User: The target is thiazole synthase from Actinomycetes: MIDLFHCFGAKPAHRVDTSLAAEMLRASGCRHLAVNTHTIDQVTAGDDLPVGYDTATLGSVMALVGEELALSPVLNINHPTSAAEAVKRTRQAAQLTGIRVIKLEVLDPGFKLSVNAEVVEAARELTADGFEVWPLITPDARTFAQCVELGSTMVRVMGSPIGARRGIEPQHLEPMGEMLVDSPVPVMLDGGIGSTADVEQAFALGFQSVLVNSCLFADGTDPVTALAGFRATVDRVASGTPAAH

The starting minibinder, 63 residues long, is: GIDYSTFSPETLTMIIKVRIKKFLAKGDNTEEEKKRALDDLIELFPALEEQLKKEARRKGILP

The predicted pose of the binder on its target:
Amino acid sequence: MIDLFHCFGAKPAHRVDTSLAAEMLRASGCRHLAVNTHTIDQVTAGDDLPVGYDTATLGSVMALVGEELALSPVLNINHPTSAAEAVKRTRQAAQLTGIRVIKLEVLDPGFKLSVNAEVVEAARELTADGFEVWPLITPDARTFAQCVELGSTMVRVMGSPIGARRGIEPQHLEPMGEMLVDSPVPVMLDGGIGSTADVEQAFALGFQSVLVNSCLFADGTDPVTALAGFRATVDRVASGTPAAH
Amino acid sequence: GIDYSTFSPETLTMIIKVRIKKFLAKGDNTEEEKKRALDDLIELFPALEEQLKKEARRKGILP
Repeated sequence: MIDLFHCFGAKPAHRVDTSLAAEMLRASGCRHLAVNTHTIDQVTAGDDLPVGYDTATLGSVMALVGEELALSPVLNINHPTSAAEAVKRTRQAAQLTGIRVIKLEVLDPGFKLSVNAEVVEAARELTADGFEVWPLITPDARTFAQCVELGSTMVRVMGSPIGARRGIEPQHLEPMGEMLVDSPVPVMLDGGIGSTADVEQAFALGFQSVLVNSCLFADGTDPVTALAGFRATVDRVASGTPAAH
Repeated sequence: GIDYSTFSPETLTMIIKVRIKKFLAKGDNTEEEKKRALDDLIELFPALEEQLKKEARRKGILP
């Protein structure tokens, strides 16, 4: 199954209220609602956790389109810089929300690249606790194999640094090929997608899904229109219909 | 369908490596999927056509 995932912005300037979040989900067809956890210490109810970085929340989006779209919330463990921080935040957010499917990251201090050793350590502890974990890694075949051995149900692999929008950088092609040949789990390209051409490249290489975010908010871009374009590209690739010549 | 004409040589090489390994592996792919993968590989790499056909006959995909 070829699939499209997305978040709702990467910073507060990417303004997303509940109405826009709903329109983005309708345009993309994505059933997974990414719920940010960076405010966990500032909320007392899981429904107040943000979707994106503006005013949309878990509660408000679920109330508006949760049943309509059959949404399945996923905790986005955004921005921790250590395994211990990631694990603590996951446990806190899961306690408040009951959500146990986790988009896990552990980033360098610049918030650009996964620190693979810390990701593996957090994934080990969280899978042992019974979470469904989708770890984000910088491409490395040994790290990928560790995540699979730990019981990850999907592995997310960066194409370029967060926010760079350079697609898949050439130095990553070899480790990606090693991962994709015999992967026993779905592999998602998550990080650095800048265009629908990057999506075509991902599926041609053998990725089962892609995640788009910051490119939706590039200058002059309407995120609903952009997501409709990404949706159409995924559908065309899945159907085998030739590209418009 | 995917427009392969826009990909870099490095990307095409990796696509081909992945598809060759999947084509050659024992697996649960249907005969139609294996034949489609073979045709795609030949279209991309006519110079490999005889090698690919020889292996396809060895695996029973071609007569």

Where do they meet?

Reply: The binder's N-terminal loop and first helix lie against target helices bearing L173 to V181, A197 to L205, and R236 and V237, and reach the loop at G240 and T241. Every structure and outcome here is a computed prediction, not an assay measurement. Each design is compared with the baseline, the best design so far.

User: In the binder's first helix, V18 touches target G177 and V181. What does V18I do?

Reply: It is predicted to bind more tightly and becomes the baseline. I18 keeps those contacts and reaches target L205, so its extra carbon probably fills a nonpolar gap.

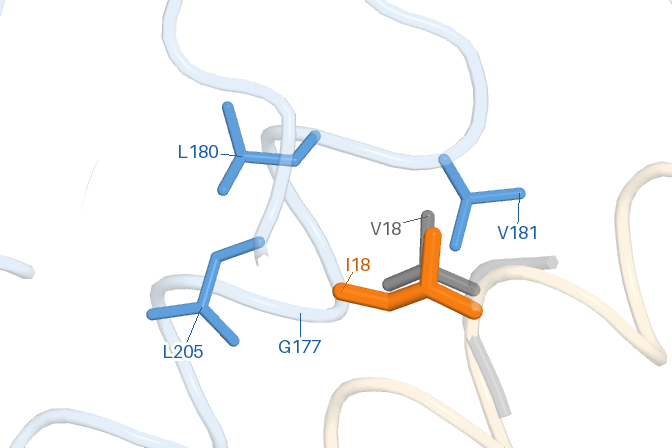
V18I beside target G177, L180, V181 and L205, with the old side chain gray, the new one orange and target residues blue. Only one of the repeated predictions is pictured each time, with dashes for its possible hydrogen bonds; only those that persist from model to model count as bonds in the text.

User: Binder I18 now rests against target G177, V181 and L205. What about I18K?

Reply: This design is predicted to bind far more weakly, and I18 stays. No reliable pose emerges, so its contacts are unknown, but burying a charge in that nonpolar patch is probably costly.

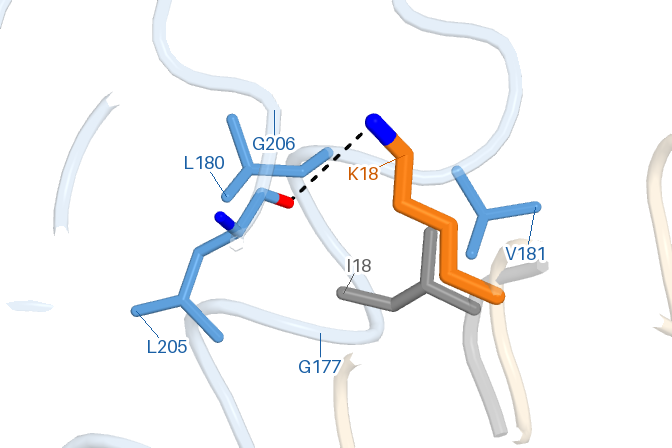
I18K with target G177, L180, V181, L205 and G206.

User: Next door, binder R19 hydrogen-bonds to the backbone of target A204. And R19I?

Reply: Predicted binding is about the same, so the baseline stands. I19 has no lasting target contact, while binder F23, L44 and F45 pick up contacts at target P242 and A244. Either these compensate or the hydrogen bond is worth little.

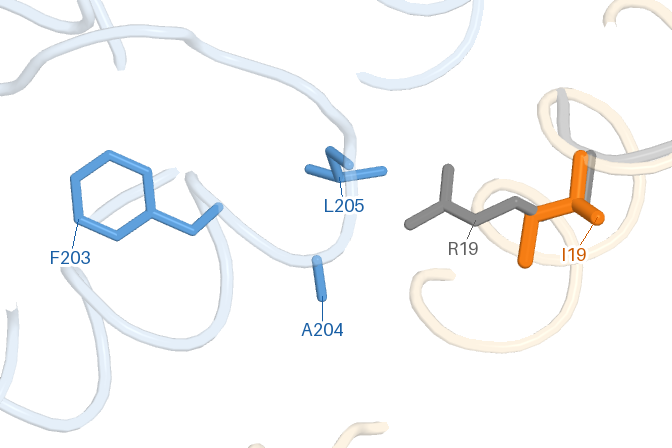
R19I near target F203, A204 and L205.

User: E49, in the binder's second helix, has no stable contact with the target. What comes of E49D?

Reply: The design is predicted to bind more tightly, and D49 is carried forward. It also stays clear of the target, and binder D3 loses its backbone hydrogen bond to target E200. The contacts do not explain the gain.

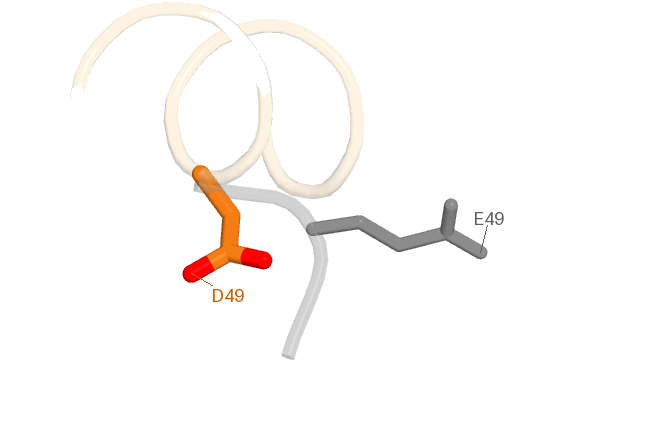
E49D, with the old binder laid onto the new pose and no target residue near enough to draw.

User: M14, in the first helix, lies against target L173, E174, G177 and L205. How does M14I fare?

Reply: It is predicted to bind more weakly, so M14 remains. I14 no longer reaches G177, and binder K22 loses target V181. Flexible methionine probably fits this surface better than a shorter, branched side chain.

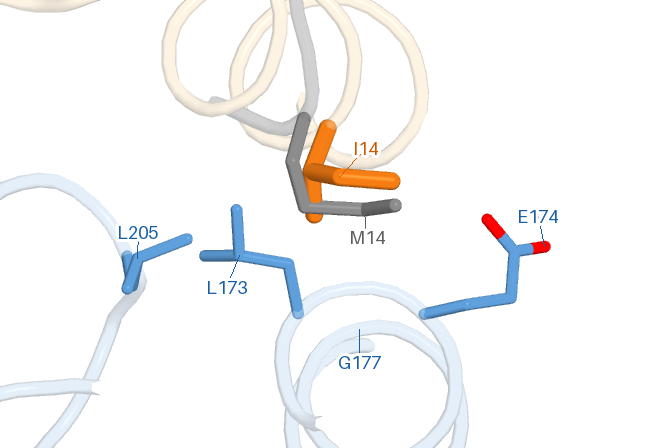
M14I among target L173, E174, G177 and L205.

User: Back to binder R19 and its bond to the target's A204 backbone: what about R19E?

Reply: The result is predicted to bind more weakly and is set aside. E19 holds no target contact, though binder D3 regains target E200. Isoleucine gives up the same bond with no net cost, so the likelier problem is negative charge near the target's backbone carbonyls.

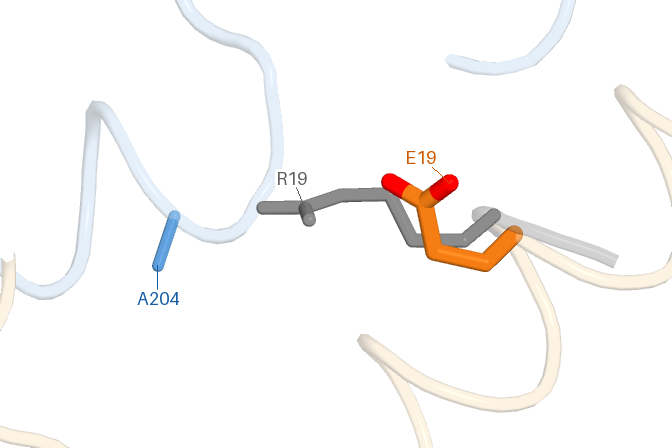
R19E beside target A204.

User: I15, also in the first helix, touches target A204 and L205. What happens with I15V?

Reply: This one is predicted to bind more tightly and is the new baseline. V15 keeps both contacts, and binder D3's bond to target E200 returns. The smaller side chain may let the helix settle more comfortably.

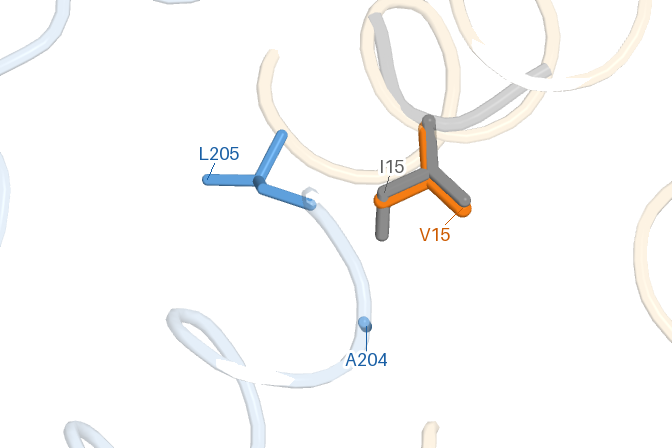
I15V against target A204 and L205.

User: Now T11Q, M14E, A25K and D49E together. Binder T11 touches target Q201, M14 touches L173, E174 and L205, and A25 and D49 have no regular partner.

Reply: The combination is predicted to bind much more weakly, and none of it is kept. Q11 touches target L173 and hydrogen-bonds to Q201, K25 forms a salt bridge with target D182, and E49 stays unengaged. E14 lies against target L173, G177 and L205. Binder F7 loses target E200, I18 loses V181, and K17 loses its salt bridge to E174. A carboxylate among leucines is a plausible culprit, but these replacements cannot be separated.

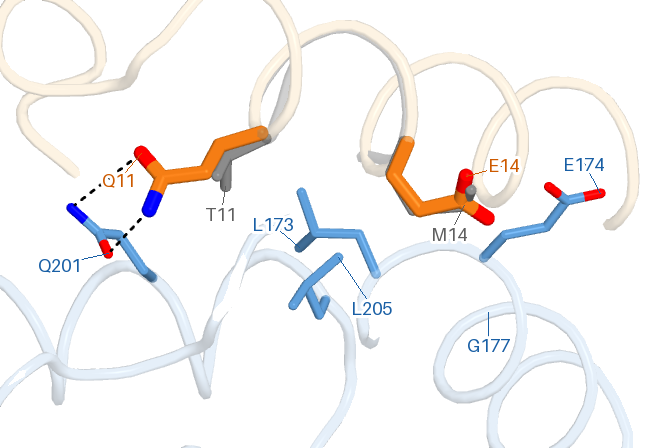
M14E and T11Q with target L173, E174, G177, Q201 and L205.

User: What about I2K, D3E, E10F and K21E? In the binder's loop, I2 touches target A204 and V237, and D3's backbone bonds to E200. In its helix, E10 grazes target L173 and K21 touches V181.

Reply: Together they are predicted to bind far more weakly, leaving the baseline unchanged. K2 only brushes target A243 and H245. E3 touches target E200 and forms a salt bridge with R236, F10 meets P170 and L173, and E21 keeps V181. Binder G1 loses its bond to target R236, and K17 its bridge to E174. Removing a nonpolar anchor at position 2 may outweigh the new contacts, though no design isolates it.

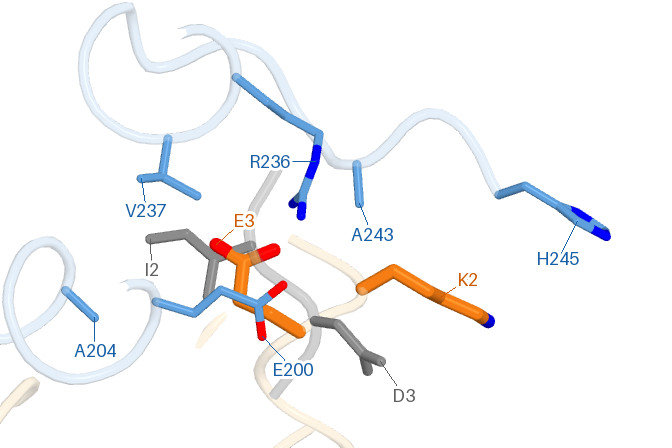
D3E and I2K with target E200, A204, R236, V237, A243 and H245.

User: Take D3N, T11I, L24I and L38A. Binder D3 bonds to target E200 and T11 touches Q201, while helix residues L24 and L38 have no persistent target contact.

Reply: Predicted binding is essentially unchanged, and the set is not adopted. N3 keeps the bond, as expected of a backbone interaction. I11 adds target L173, binder I18 gains target L180, and I24 and A38 remain unengaged. Gains and losses could be cancelling.

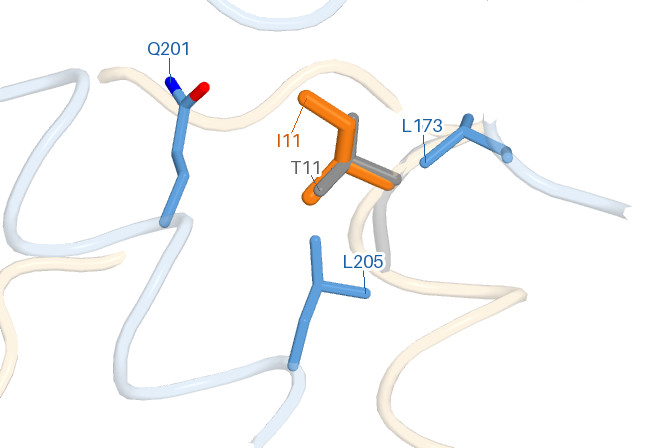
T11I with target L173, Q201 and L205.

User: And I2Y, T11I, D28G and P46T? Binder I2 touches target A204 and V237, and T11 touches Q201. D28, in a loop, and P46, in the second helix, hold no target contact.

Reply: This design is predicted to bind more tightly, and all four replacements enter the baseline. Y2 keeps the old contacts, adds target E200 and F203, and hydrogen-bonds to the backbone of F203 and A204. I11 adds target L173, and binder T6 gains a backbone bond to target Q201. G28 and T46 stay out of contact. Tyrosine, offering both a ring and a hydroxyl, is a plausible contributor, but the credit belongs to the group.

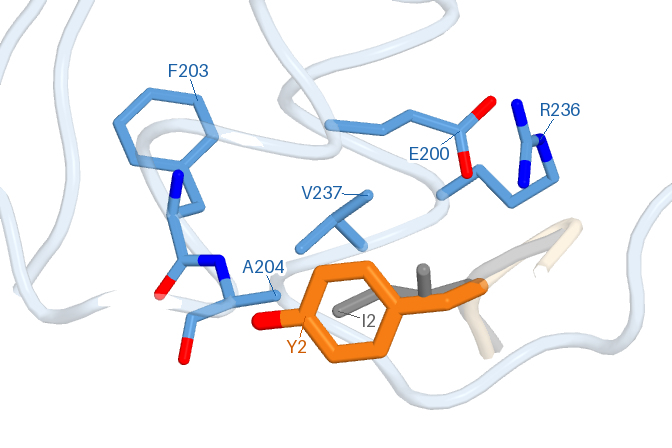
I2Y with target E200, F203, A204, R236 and V237.

User: F7, in the binder's N-terminal loop, lies on target E200, Q201 and A204. What does F7L do?

Reply: It is predicted to bind much more weakly, so F7 stays. L7 retains only Q201. Binder T6 gains a hydrogen bond to target E200, but binder G1 loses its bonds to R236 and T241, and D3 its bond to E200. The broad ring probably holds the whole loop in position.

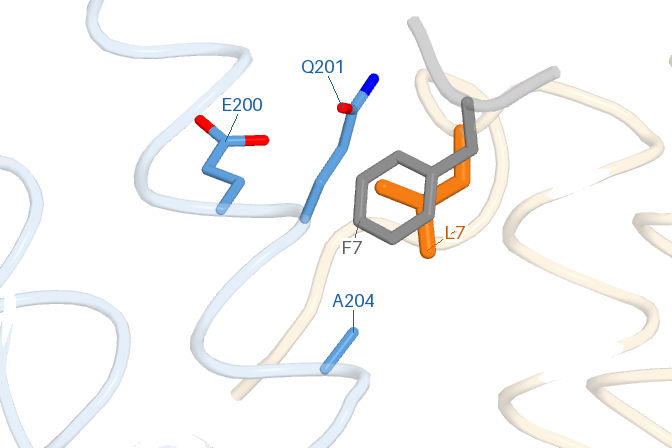
F7L beside target E200, Q201 and A204.

User: Binder K17, in the first helix, forms a salt bridge with target E174. What about K17R?

Reply: Predicted binding holds about level, and K17 is retained. R17 makes the same bridge, suggesting that either positive side chain serves.

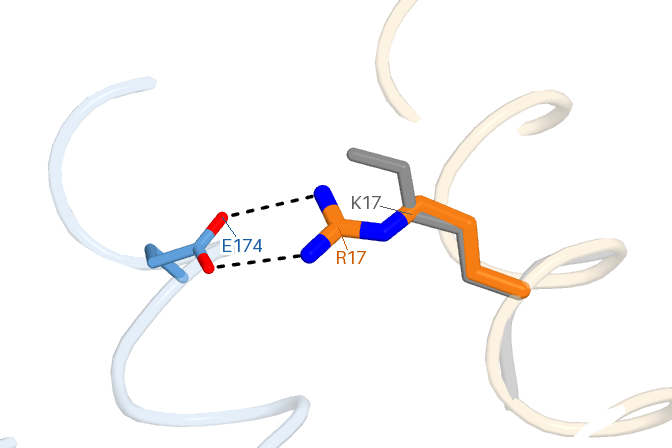
K17R beside target E174.

User: Binder I11 touches target L173 and Q201. How does I11F compare?

Reply: With phenylalanine, the design is predicted to bind more weakly, so I11 remains. F11 additionally reaches target I168 and L205, and binder E10 settles against target L173. The added contacts do not explain the loss, though the ring may be too bulky to sit without strain.

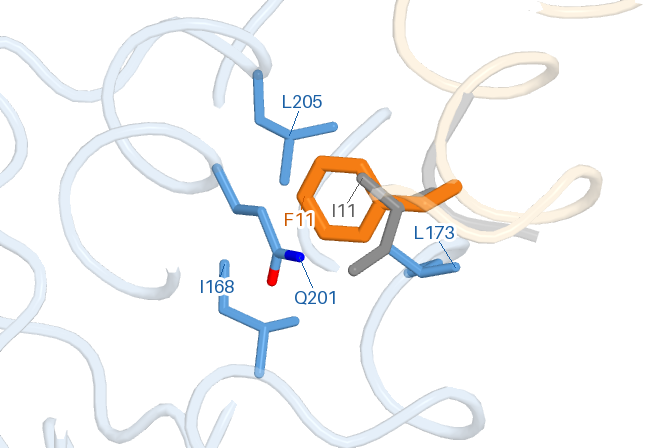
I11F among target I168, L173, Q201 and L205.

User: K22, further along that helix, touches target V181. And K22Q?

Reply: There is no clear change in predicted binding, and the baseline stands. Q22 keeps the contact and hydrogen-bonds to V181's backbone. A bond at this edge may merely substitute for one to water.

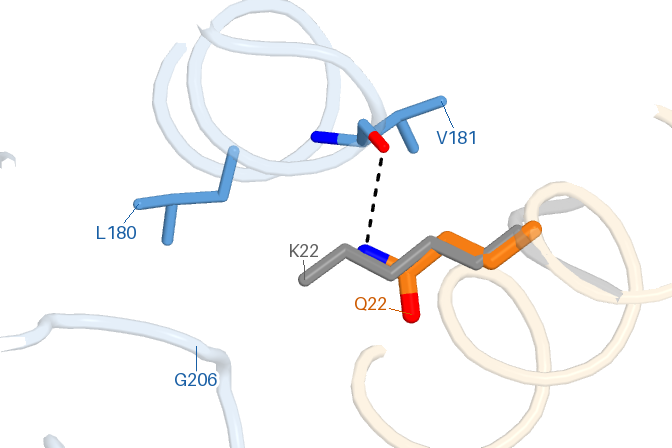
K22Q near target L180, V181 and G206.

User: Which design is best overall?

Reply: The one carrying I2Y, T11I, I15V, V18I, D28G, P46T and E49D. It has a confidently modelled interface and is predicted to bind far more tightly than the start.

Its sequence is: GYDYSTFSPEILTMVIKIRIKKFLAKGGNTEEEKKRALDDLIELFTALDEQLKKEARRKGILP

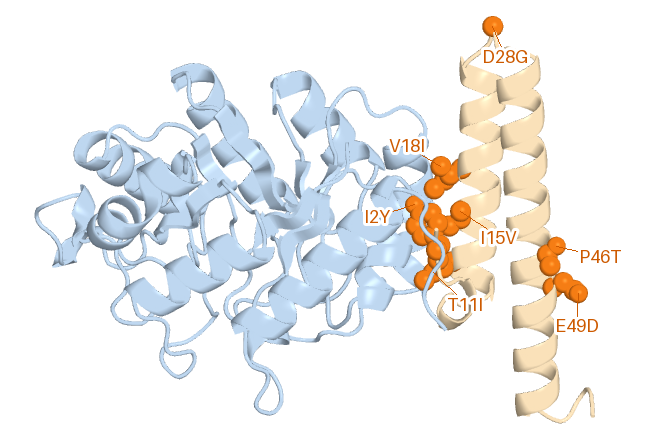
The final complex, with the target pale blue, the binder pale orange and side chains that differ from the start as orange spheres.

User: What does this target want from a binder?

Reply: The predictions favor a well-seated loop and a closely fitted nonpolar helix face. In the binder's loop, that means an aromatic F7 over target E200, Q201 and A204, probably supporting the backbone bonds of G1 and D3. Y2 against target F203, A204 and V237 also appears suitable, though it is only tried in a group.

Along the binder's helix, they favor flexible M14 by target L173 and E174, small V15 on A204 and L205, and I18 between G177, V181 and L205. Position 11 accepts threonine or isoleucine. At the edges, position 17 takes lysine or arginine opposite target E174, 19 takes arginine or isoleucine, and 22 takes lysine or glutamine. Away from the interface, D49 is favored for unclear reasons.

They disfavor leucine at 7, phenylalanine at 11, isoleucine at 14, lysine at 18 and glutamate at 19, and, less certainly, charges at 2 and 14. Extra contacts alone do not ensure tighter predicted binding.